# Reading a minibinder interface on methylmalonyl-CoA epimerase

The starting design is an 81-residue helical minibinder that lies across its target, methylmalonyl-CoA epimerase. All structures here are predictions, and every verdict on binding is calculated from their interfaces rather than measured.

Target sequence: MTIDHVAIVVKDLDATLRFYTETLGFTELYREVIYDQGVEAVGLKAGDSSVELLLPLNETSPVARYRGDAATKLHHTAYRVADIEAALRALKEKGVALIDERPRRGAHGNLIAFLHPKSTGGVLIELCQPSRTRSPE

Starting design: GYGFYTYEEQEKFLKTIFKNPELLSEFIAYAKKRVGKEEKKIFEEFKKLVESGKEEEARELHRRFKMLFLFSMELFEESRQ

The predicted pose of the binder on its target:
Amino acid sequence: MTIDHVAIVVKDLDATLRFYTETLGFTELYREVIYDQGVEAVGLKAGDSSVELLLPLNETSPVARYRGDAATKLHHTAYRVADIEAALRALKEKGVALIDERPRRGAHGNLIAFLHPKSTGGVLIELCQPSRTRSPE
Amino acid sequence: GYGFYTYEEQEKFLKTIFKNPELLSEFIAYAKKRVGKEEKKIFEEFKKLVESGKEEEARELHRRFKMLFLFSMELFEESRQ
């Protein structure tokens, strides 16, 4: 299991993106509007992983409410698994609380599922099974 | 709590509104007031599916837009006591 991405919800995408690209030296990999999540996502290359900046499409979205008045807020960490169905089954057997009992579609055709923060100590954790049609970048 | 329902709590909520047309209407009206235009369409489609007895299709819409529904379910239940 490896880190696929870290997702950060932002209020000012342009300013935050400038900080990450110009000050921290990240390079932009992709931009995608993810209507299912109500965000525009900008992926920044971090080795074989990414930092994902999430701009809510409107301030009434769940992502905007999660961020609140903060300029940015860590939203979730995502970990790659080879077989998300098997991973979820094993976690359920161990008594881990889940937001998603079964995988659902995420970005780029990936399958995703979230663990419940009451089992993780308050952090949203995503399991991600990459699609073979996923961009290599 | 933690501000999110577990899968089991989501399922309990869904079963409740599937059996209670008045509560379904209240939930959808509540959720629609707190979301944008595109999200309102999702809640409208969900209501139509439930009212038409298409519960499995409604469950699929919930799964597809999990976070949208999850946040609305919790806030709605808190608003009712």
């Amino acid at each position: 299991m490896t880190i696929d991405h870290v997702a950060i919800v932002v209020k000012d995408l342009d300013a935050t993106l400038r900080f990450y690209t110009e000050t921290l030296g990240f390079t932009e990999l992709y931009r995608e509007v993810i209507y299912d999540q109500g965000v525009e996502a900008v992926g920044l290359k971090a080795g074989d992983s990414s930092v994902e900046l999430l701009l809510p499409l409107n301030e009434t979205s769940p992502v905007a409410r999660y961020r609140g008045d903060a300029a940015t807020k860590l939203h979730h960490t995502a970990y790659r698994v080879a077989d998300i169905e098997a991973a979820l089954r094993a976690l359920k057997e161990k008594g881990v609380a889940l937001i998603d009992e079964r995988p659902r579609r995420g970005a780029h055709g990936n399958l995703i599922a979230f663990l419940h923060p009451k089992s993780t100590g308050g952090v949203l954790i995503e399991l991600c099974q990459p699609s073979r049609t996923r961009s290599p970048e | 709590g933690y501000g999110f329902y577990t899968y089991e709590e989501q399922e309990k909520f869904l079963k409740t509104i599937f059996k209670n047309p008045e509560l379904l209407s209240e939930f959808i009206a509540y959720a629609k007031k707190r979301v944008g235009k595109e999200e309102k369409k999702i809640f409208e489609e969900f209501k139509k599916l439930v009212e038409s007895g298409k519960e499995e299709e409604a469950r699929e819409l919930h799964r597809r837009f999990k976070m949208l529904f999850l946040f609305s379910m919790e806030l709605f239940e808190e608003s009712r006591q």

The binder's opening loop uses Tyr2, Phe4 and Thr6 to cover a patch around the target's His116, Pro117 and Leu124. Its last helix sets Met67 against the target's Phe114, and Phe71 against the target's Pro62 and Arg65.

Each mutant is built from, and compared with, the best design so far, called the parent. Residues belong to the binder unless marked as the target's.

## 1. Y5L

What happens when leucine replaces Tyr5 in the opening loop?

Result: The modelled interaction gets stronger, and Y5L is carried forward. Both side chains only graze the target's Ile99 and His116, so the contacts leave the gain unexplained.

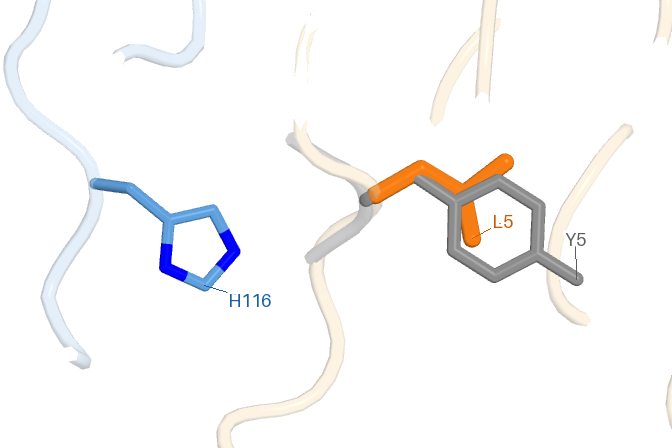
Y5L beside the target's His116, with the old side chain gray, the new one orange and target residues blue. Each close-up shows one of several predicted models, with close polar atoms joined by dashes; only those that persist from model to model count as bonds in the text.

## 2. F4I/Y7L/F65H

How does the binder respond to aliphatic residues at positions 4 and 7 and histidine at 65?

Result: The mutant ranks far lower, with no reliable placement on the target. In the parent, Phe4 nestles among the target's Tyr66, Ile99, His116, Pro117 and Leu124, while Tyr7 and Phe65 meet the target's Glu101 and Asp36, respectively. Any of the three mutations could be responsible.

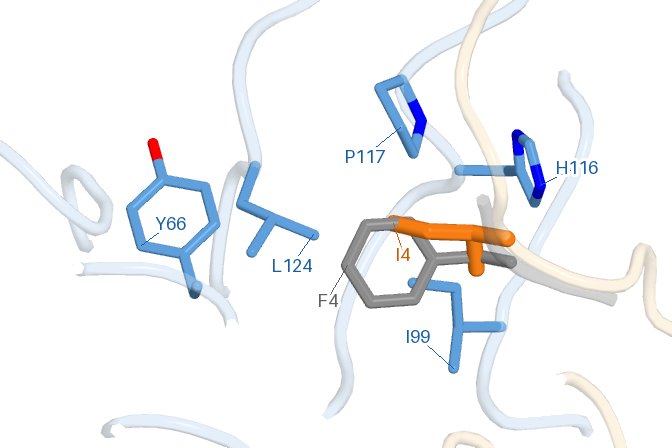
F4I with the target's Tyr66, Ile99, His116, Pro117 and Leu124.

## 3. Y2F/R63H

What follows from removing Tyr2's hydroxyl and changing Arg63, in the fourth helix, to histidine?

Result: The pair is predicted to improve binding and is kept. Arg63 sat near a like charge, the target's Arg102. The mostly neutral His63 packs against the target's Arg102 and Arg104 and hydrogen-bonds to its Pro103 backbone, while Glu60 gains a salt bridge to that same Arg102. Phe2 makes no lasting contact, so relief of repulsion is the likelier explanation, though neither mutation is tested alone.

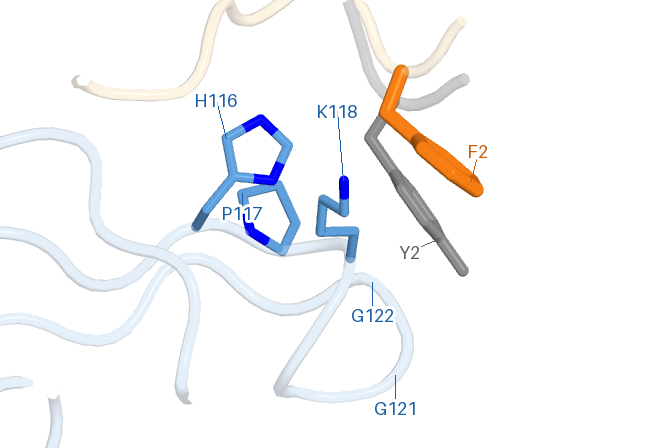
Y2F near the target's His116, Pro117, Lys118 and Gly122.

## 4. F4Y/K66P

What if Phe4 gains a hydroxyl and proline replaces Lys66 at the start of the last helix?

Result: The mutant falls far behind in the prediction and has no trustworthy pose. Proline cannot reproduce Lys66's salt bridge to the target's Asp100, and tyrosine adds polarity to a largely hydrophobic patch, but this pairing cannot establish whether either matters.

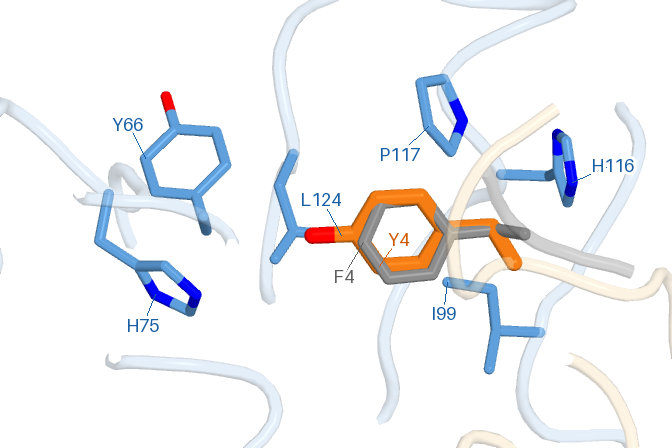
F4Y with the target's Tyr66, Ile99, His116, Pro117 and Leu124.

## 5. E39Q/K66P/L70S

How does Pro66 fare alongside glutamine at 39, in the third helix, and serine at 70?

Result: This mutant outperforms the parent in silico and replaces it. Gln39 trades a hydrogen bond to the target's Asn58 for packing on the target's Tyr35 and a bond to its backbone. Pro66, of a type often comfortable at a helix start, still touches the target's Asp100 and Arg104. Ser70 gives up only a marginal contact.

Elsewhere, Phe2 now reaches the target's His75 and Leu124. The credit cannot be divided, but the salt bridges of Lys66 and Arg64, both lost, appear dispensable.

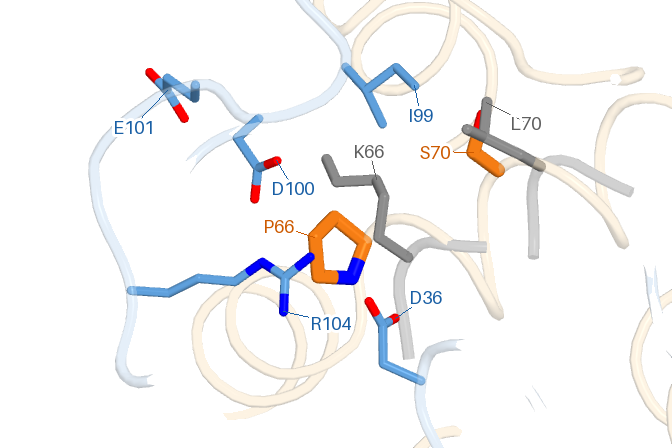
K66P and L70S near the target's Ile99, Asp100 and Arg104.

## 6. F2W/Q39Y

What do larger, aromatic side chains do at positions 2 and 39?

Result: The modelled interaction gets much weaker. Trp2 retains the target's Pro117 but misses its Tyr66, His75 and Leu124. Tyr39 lies on the target's Gly38, abandoning both of glutamine's contacts with the target's Tyr35. Either ring may be too bulky for the parent's fit.

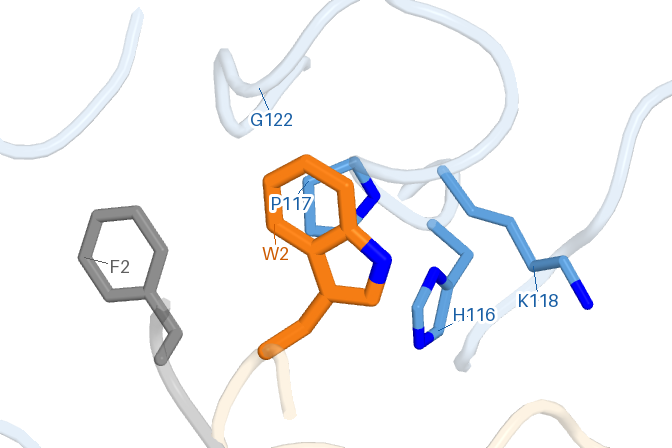
F2W with the target's His116, Pro117, Lys118 and Gly122, the old binder overlaid on the new pose.

## 7. R34A/L75V

What comes of shortening Arg34, in the second helix, and Leu75, in the last?

Result: The mutant ranks far lower. Locally little changes: Ala34 keeps the backbone hydrogen bond to the target's Thr60, and Val75 still brushes the target's Arg65. However, Phe2 loses the target's His75 and Leu124, and Gln39 stops packing on its Tyr35, suggesting an indirect shift in fit.

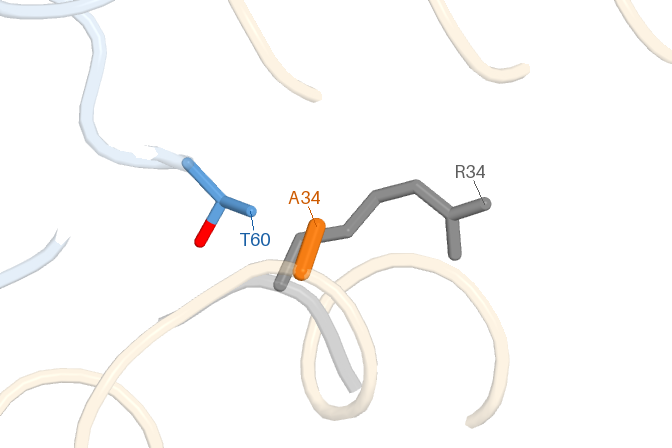
R34A beside the target's Thr60.

## 8. F2K/T6I

How does the opening loop respond to lysine at 2 and isoleucine at 6?

Result: These mutations are predicted to impair binding severely, and no dependable pose emerges. Thr6 had rested on the target's His116, and Phe2 on a largely nonpolar patch. Lysine's charge probably suits that patch poorly, although Ile6 may share the blame.

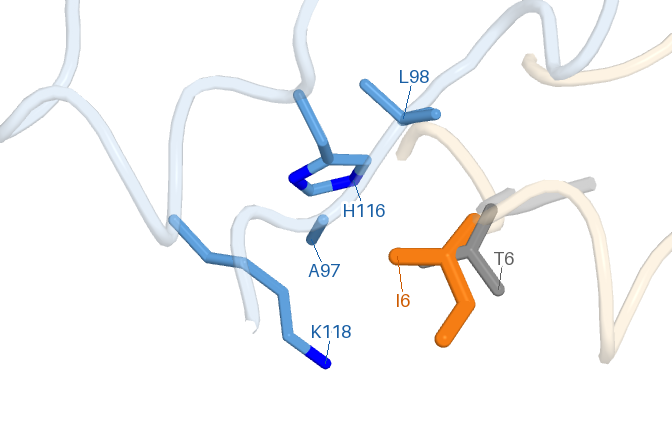
T6I with the target's Ala97, Leu98, His116 and Lys118.

## 9. E38D/M67N/F71Q

What if Glu38 is shortened while Met67 and Phe71 become polar amides?

Result: The mutant underperforms badly in silico. Asp38 adds a hydrogen bond to the target's Tyr35, but Asn67 loses the target's Gln37, and Gln71 loses its Arg65. The extra bond perhaps cannot repay the loss of hydrophobic packing.

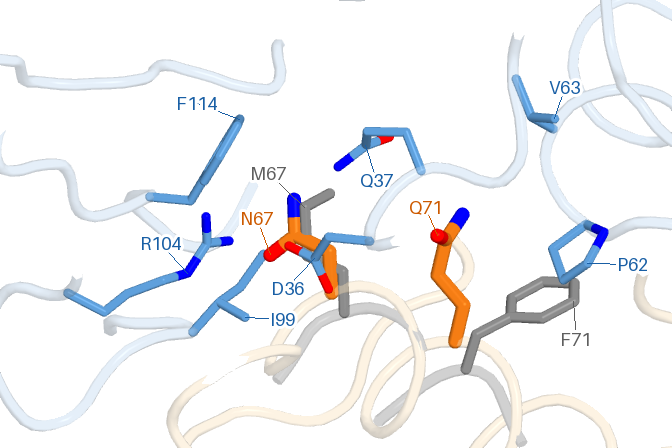
M67N and F71Q with the target's Asp36, Gln37, Pro62 and Phe114.

## 10. F4Y

What does tyrosine at position 4 do by itself?

Result: The ranking is essentially unchanged, and the parent stays. Like Phe4, Tyr4 packs on the target's Ile99 and Leu124, and its backbone bonds to the target's His116. Both mutations of mutant 4 have now been tolerated in other settings, so that failure seems to depend on context.

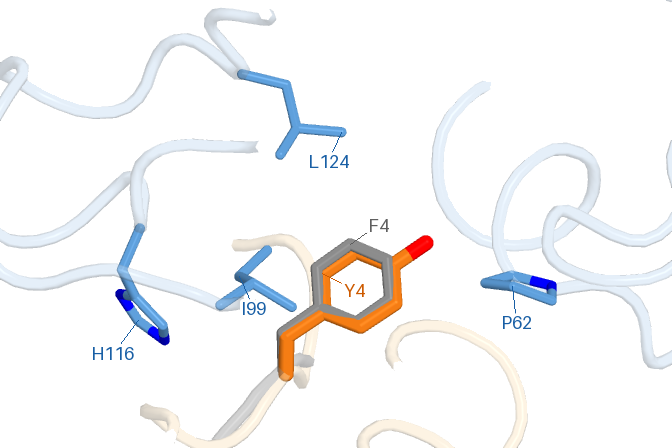
F4Y with the target's Pro62, Ile99, His116 and Leu124.

## 11. R64Q/M67L

What happens with glutamine at 64 and leucine at 67?

Result: The mutant comes out behind in the prediction. Position 64 remains peripheral, and Leu67 keeps methionine's contacts while adding the target's Ile99. Yet Phe2 slides from the target's Tyr66, His75 and Leu124 toward its His116, Lys118 and Gly122, which may account for the decline.

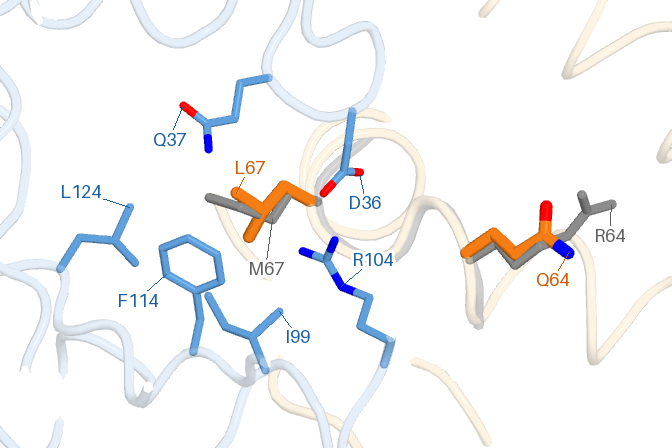
M67L and R64Q near the target's Asp36, Gln37, Ile99 and Phe114.

## 12. L5Y/E38R

What follows from restoring Tyr5 and reversing the charge at 38?

Result: The modelled interaction weakens sharply. Tyr5 remains marginal and Arg38 still packs on the target's Tyr35, but Phe2 again leaves the target's Tyr66, His75 and Leu124. Undoing Y5L may contribute, so the charge reversal cannot take all the blame.

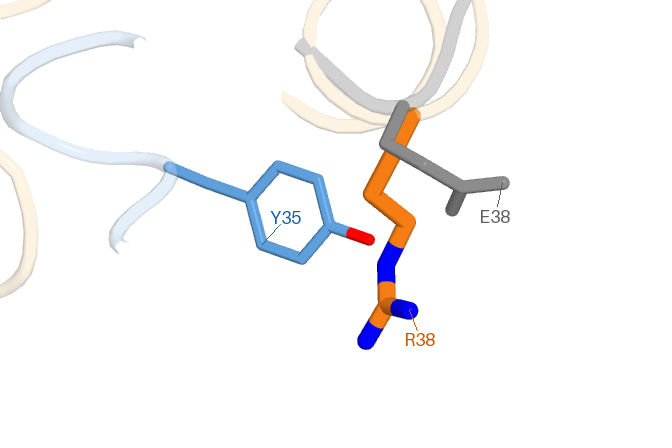
E38R beside the target's Tyr35.

## 13. F71I

How does isoleucine compare with phenylalanine at 71?

Result: The mutant ranks lower. Ile71 touches the target's Pro62 but, like Gln71, misses its Arg65, and Phe2 shifts as well. Hydrophobicity alone seems insufficient here, probably because a broad ring is needed to span both residues.

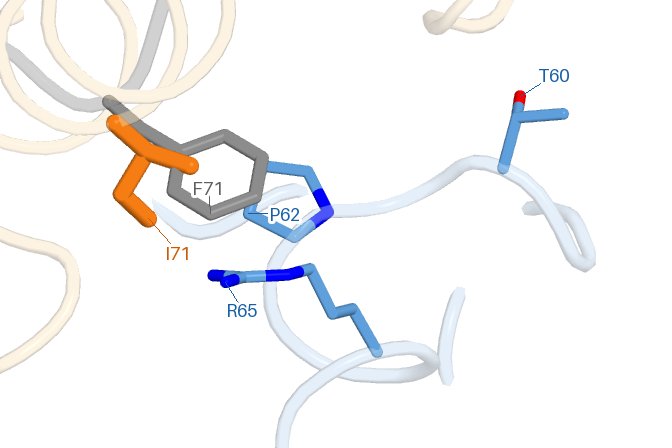
F71I with the target's Thr60, Pro62 and Arg65.

## 14. E38M

What does the uncharged methionine do in place of Glu38?

Result: This single mutation is predicted to impair binding greatly. Met38 still packs on the target's Tyr35, but Gln39 no longer does, and Phe2 loses the target's His75 and Leu124. Glutamate's combination of charge and length may help position the binder, although its direct contact does not show how.

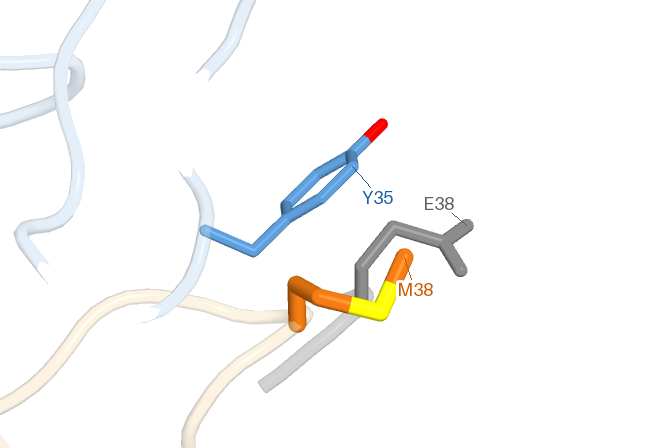
E38M beside the target's Tyr35.

## 15. F4L/E11Q/F71Y

What about leucine at 4, glutamine at 11 and tyrosine at 71?

Result: The mutant is about level with the parent in silico and is not adopted. Leu4 keeps the target's Ile99 and the backbone bond to its His116, though not its Leu124. Position 11 has no stable contact either way. Tyr71 spans the target's Pro62 and Arg65, consistent with a preference for a ring.

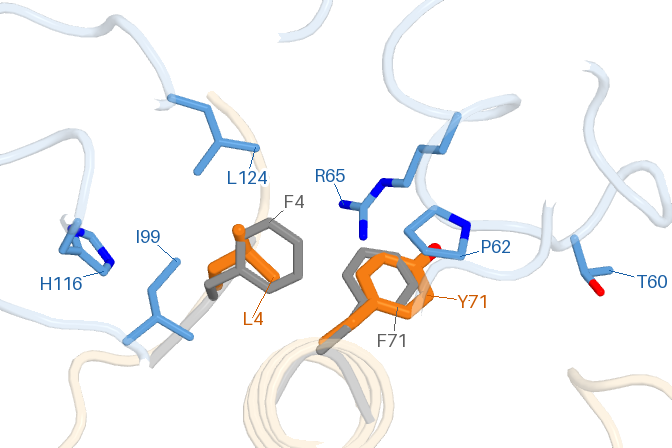
F4L and F71Y with the target's Pro62, Arg65, Ile99, His116 and Leu124.

## 16. S72Y/L75Q

What happens when the last helix takes tyrosine at 72 and glutamine at 75?

Result: The mutant comes out ahead in the prediction and becomes the parent. Ser72 had no consistent partner, whereas the longer Tyr72 hydrogen-bonds to the backbone of the target's Thr60. Gln75, like leucine, only skims the target's Arg65. The new bond is a plausible cause, though not an isolated one.

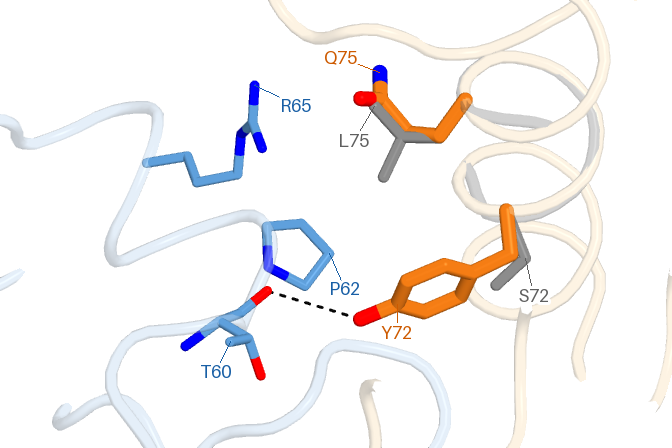
S72Y and L75Q with the target's Thr60, Pro62 and Arg65.

## 17. Y7F/E38G

What if Tyr7 loses its hydroxyl and Glu38 its whole side chain?

Result: The modelled interaction gets weaker. Phe7 keeps the backbone pairing with the target's Leu98 but cannot hydrogen-bond to its Glu101. Gly38 hardly meets the target's Tyr35, and Phe2 slips off the target's Tyr66, His75 and Leu124. Either mutation could contribute.

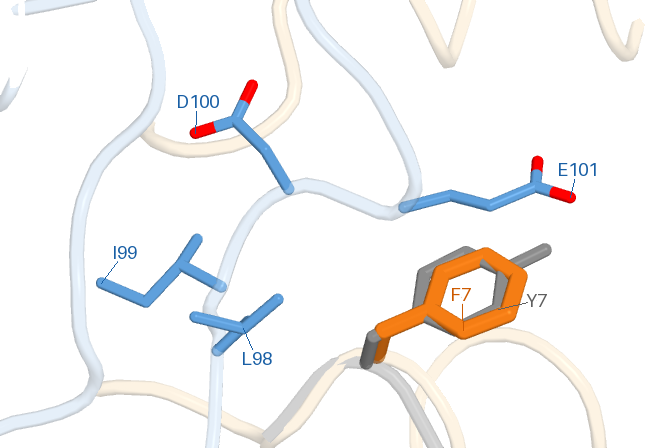
Y7F with the target's Leu98, Ile99, Asp100 and Glu101.

## What this target wants from a binder

Mutant 16 is the best design overall, carrying Y2F/Y5L/E39Q/R63H/K66P/L70S/S72Y/L75Q. It ranks far higher than the start, with a confidently predicted interface.

Final design: GFGFLTYEEQEKFLKTIFKNPELLSEFIAYAKKRVGKEQKKIFEEFKKLVESGKEEEARELHHRFPMLFSFYMEQFEESRQ

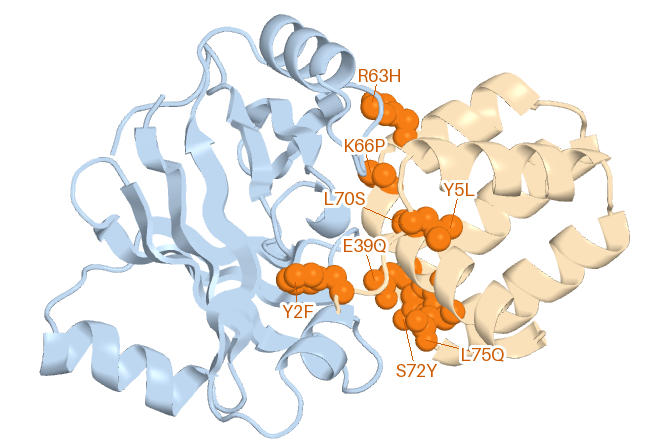
The final complex, with the target pale blue, the binder pale orange and side chains that differ from the start as orange spheres.

In the opening loop, the predictions favor Phe2 seated against the target's Tyr66, His75, Pro117 and Leu124. Many lower-ranking mutants disturb that seat, even from afar. Position 4 accepts phenylalanine, tyrosine or leucine against the target's Ile99. Leucine is preferred to tyrosine at 5, and Tyr7 supplies a hydroxyl for the target's Glu101.

Along the rest of the interface, the models favor Glu38 and Gln39 at the target's Tyr35, and Glu60 with a mostly neutral His63 at its Arg102. The last helix does best with Met67 on the target's Phe114, an aromatic ring at 71 across its Pro62 and Arg65, and Tyr72 reaching its Thr60 backbone.

The predictions argue against replacing Glu38 or removing the ring at 71. More tentatively, since these mutations came in groups, they disfavor tryptophan or lysine at 2, tyrosine at 39, and a positive charge facing the target's Arg102.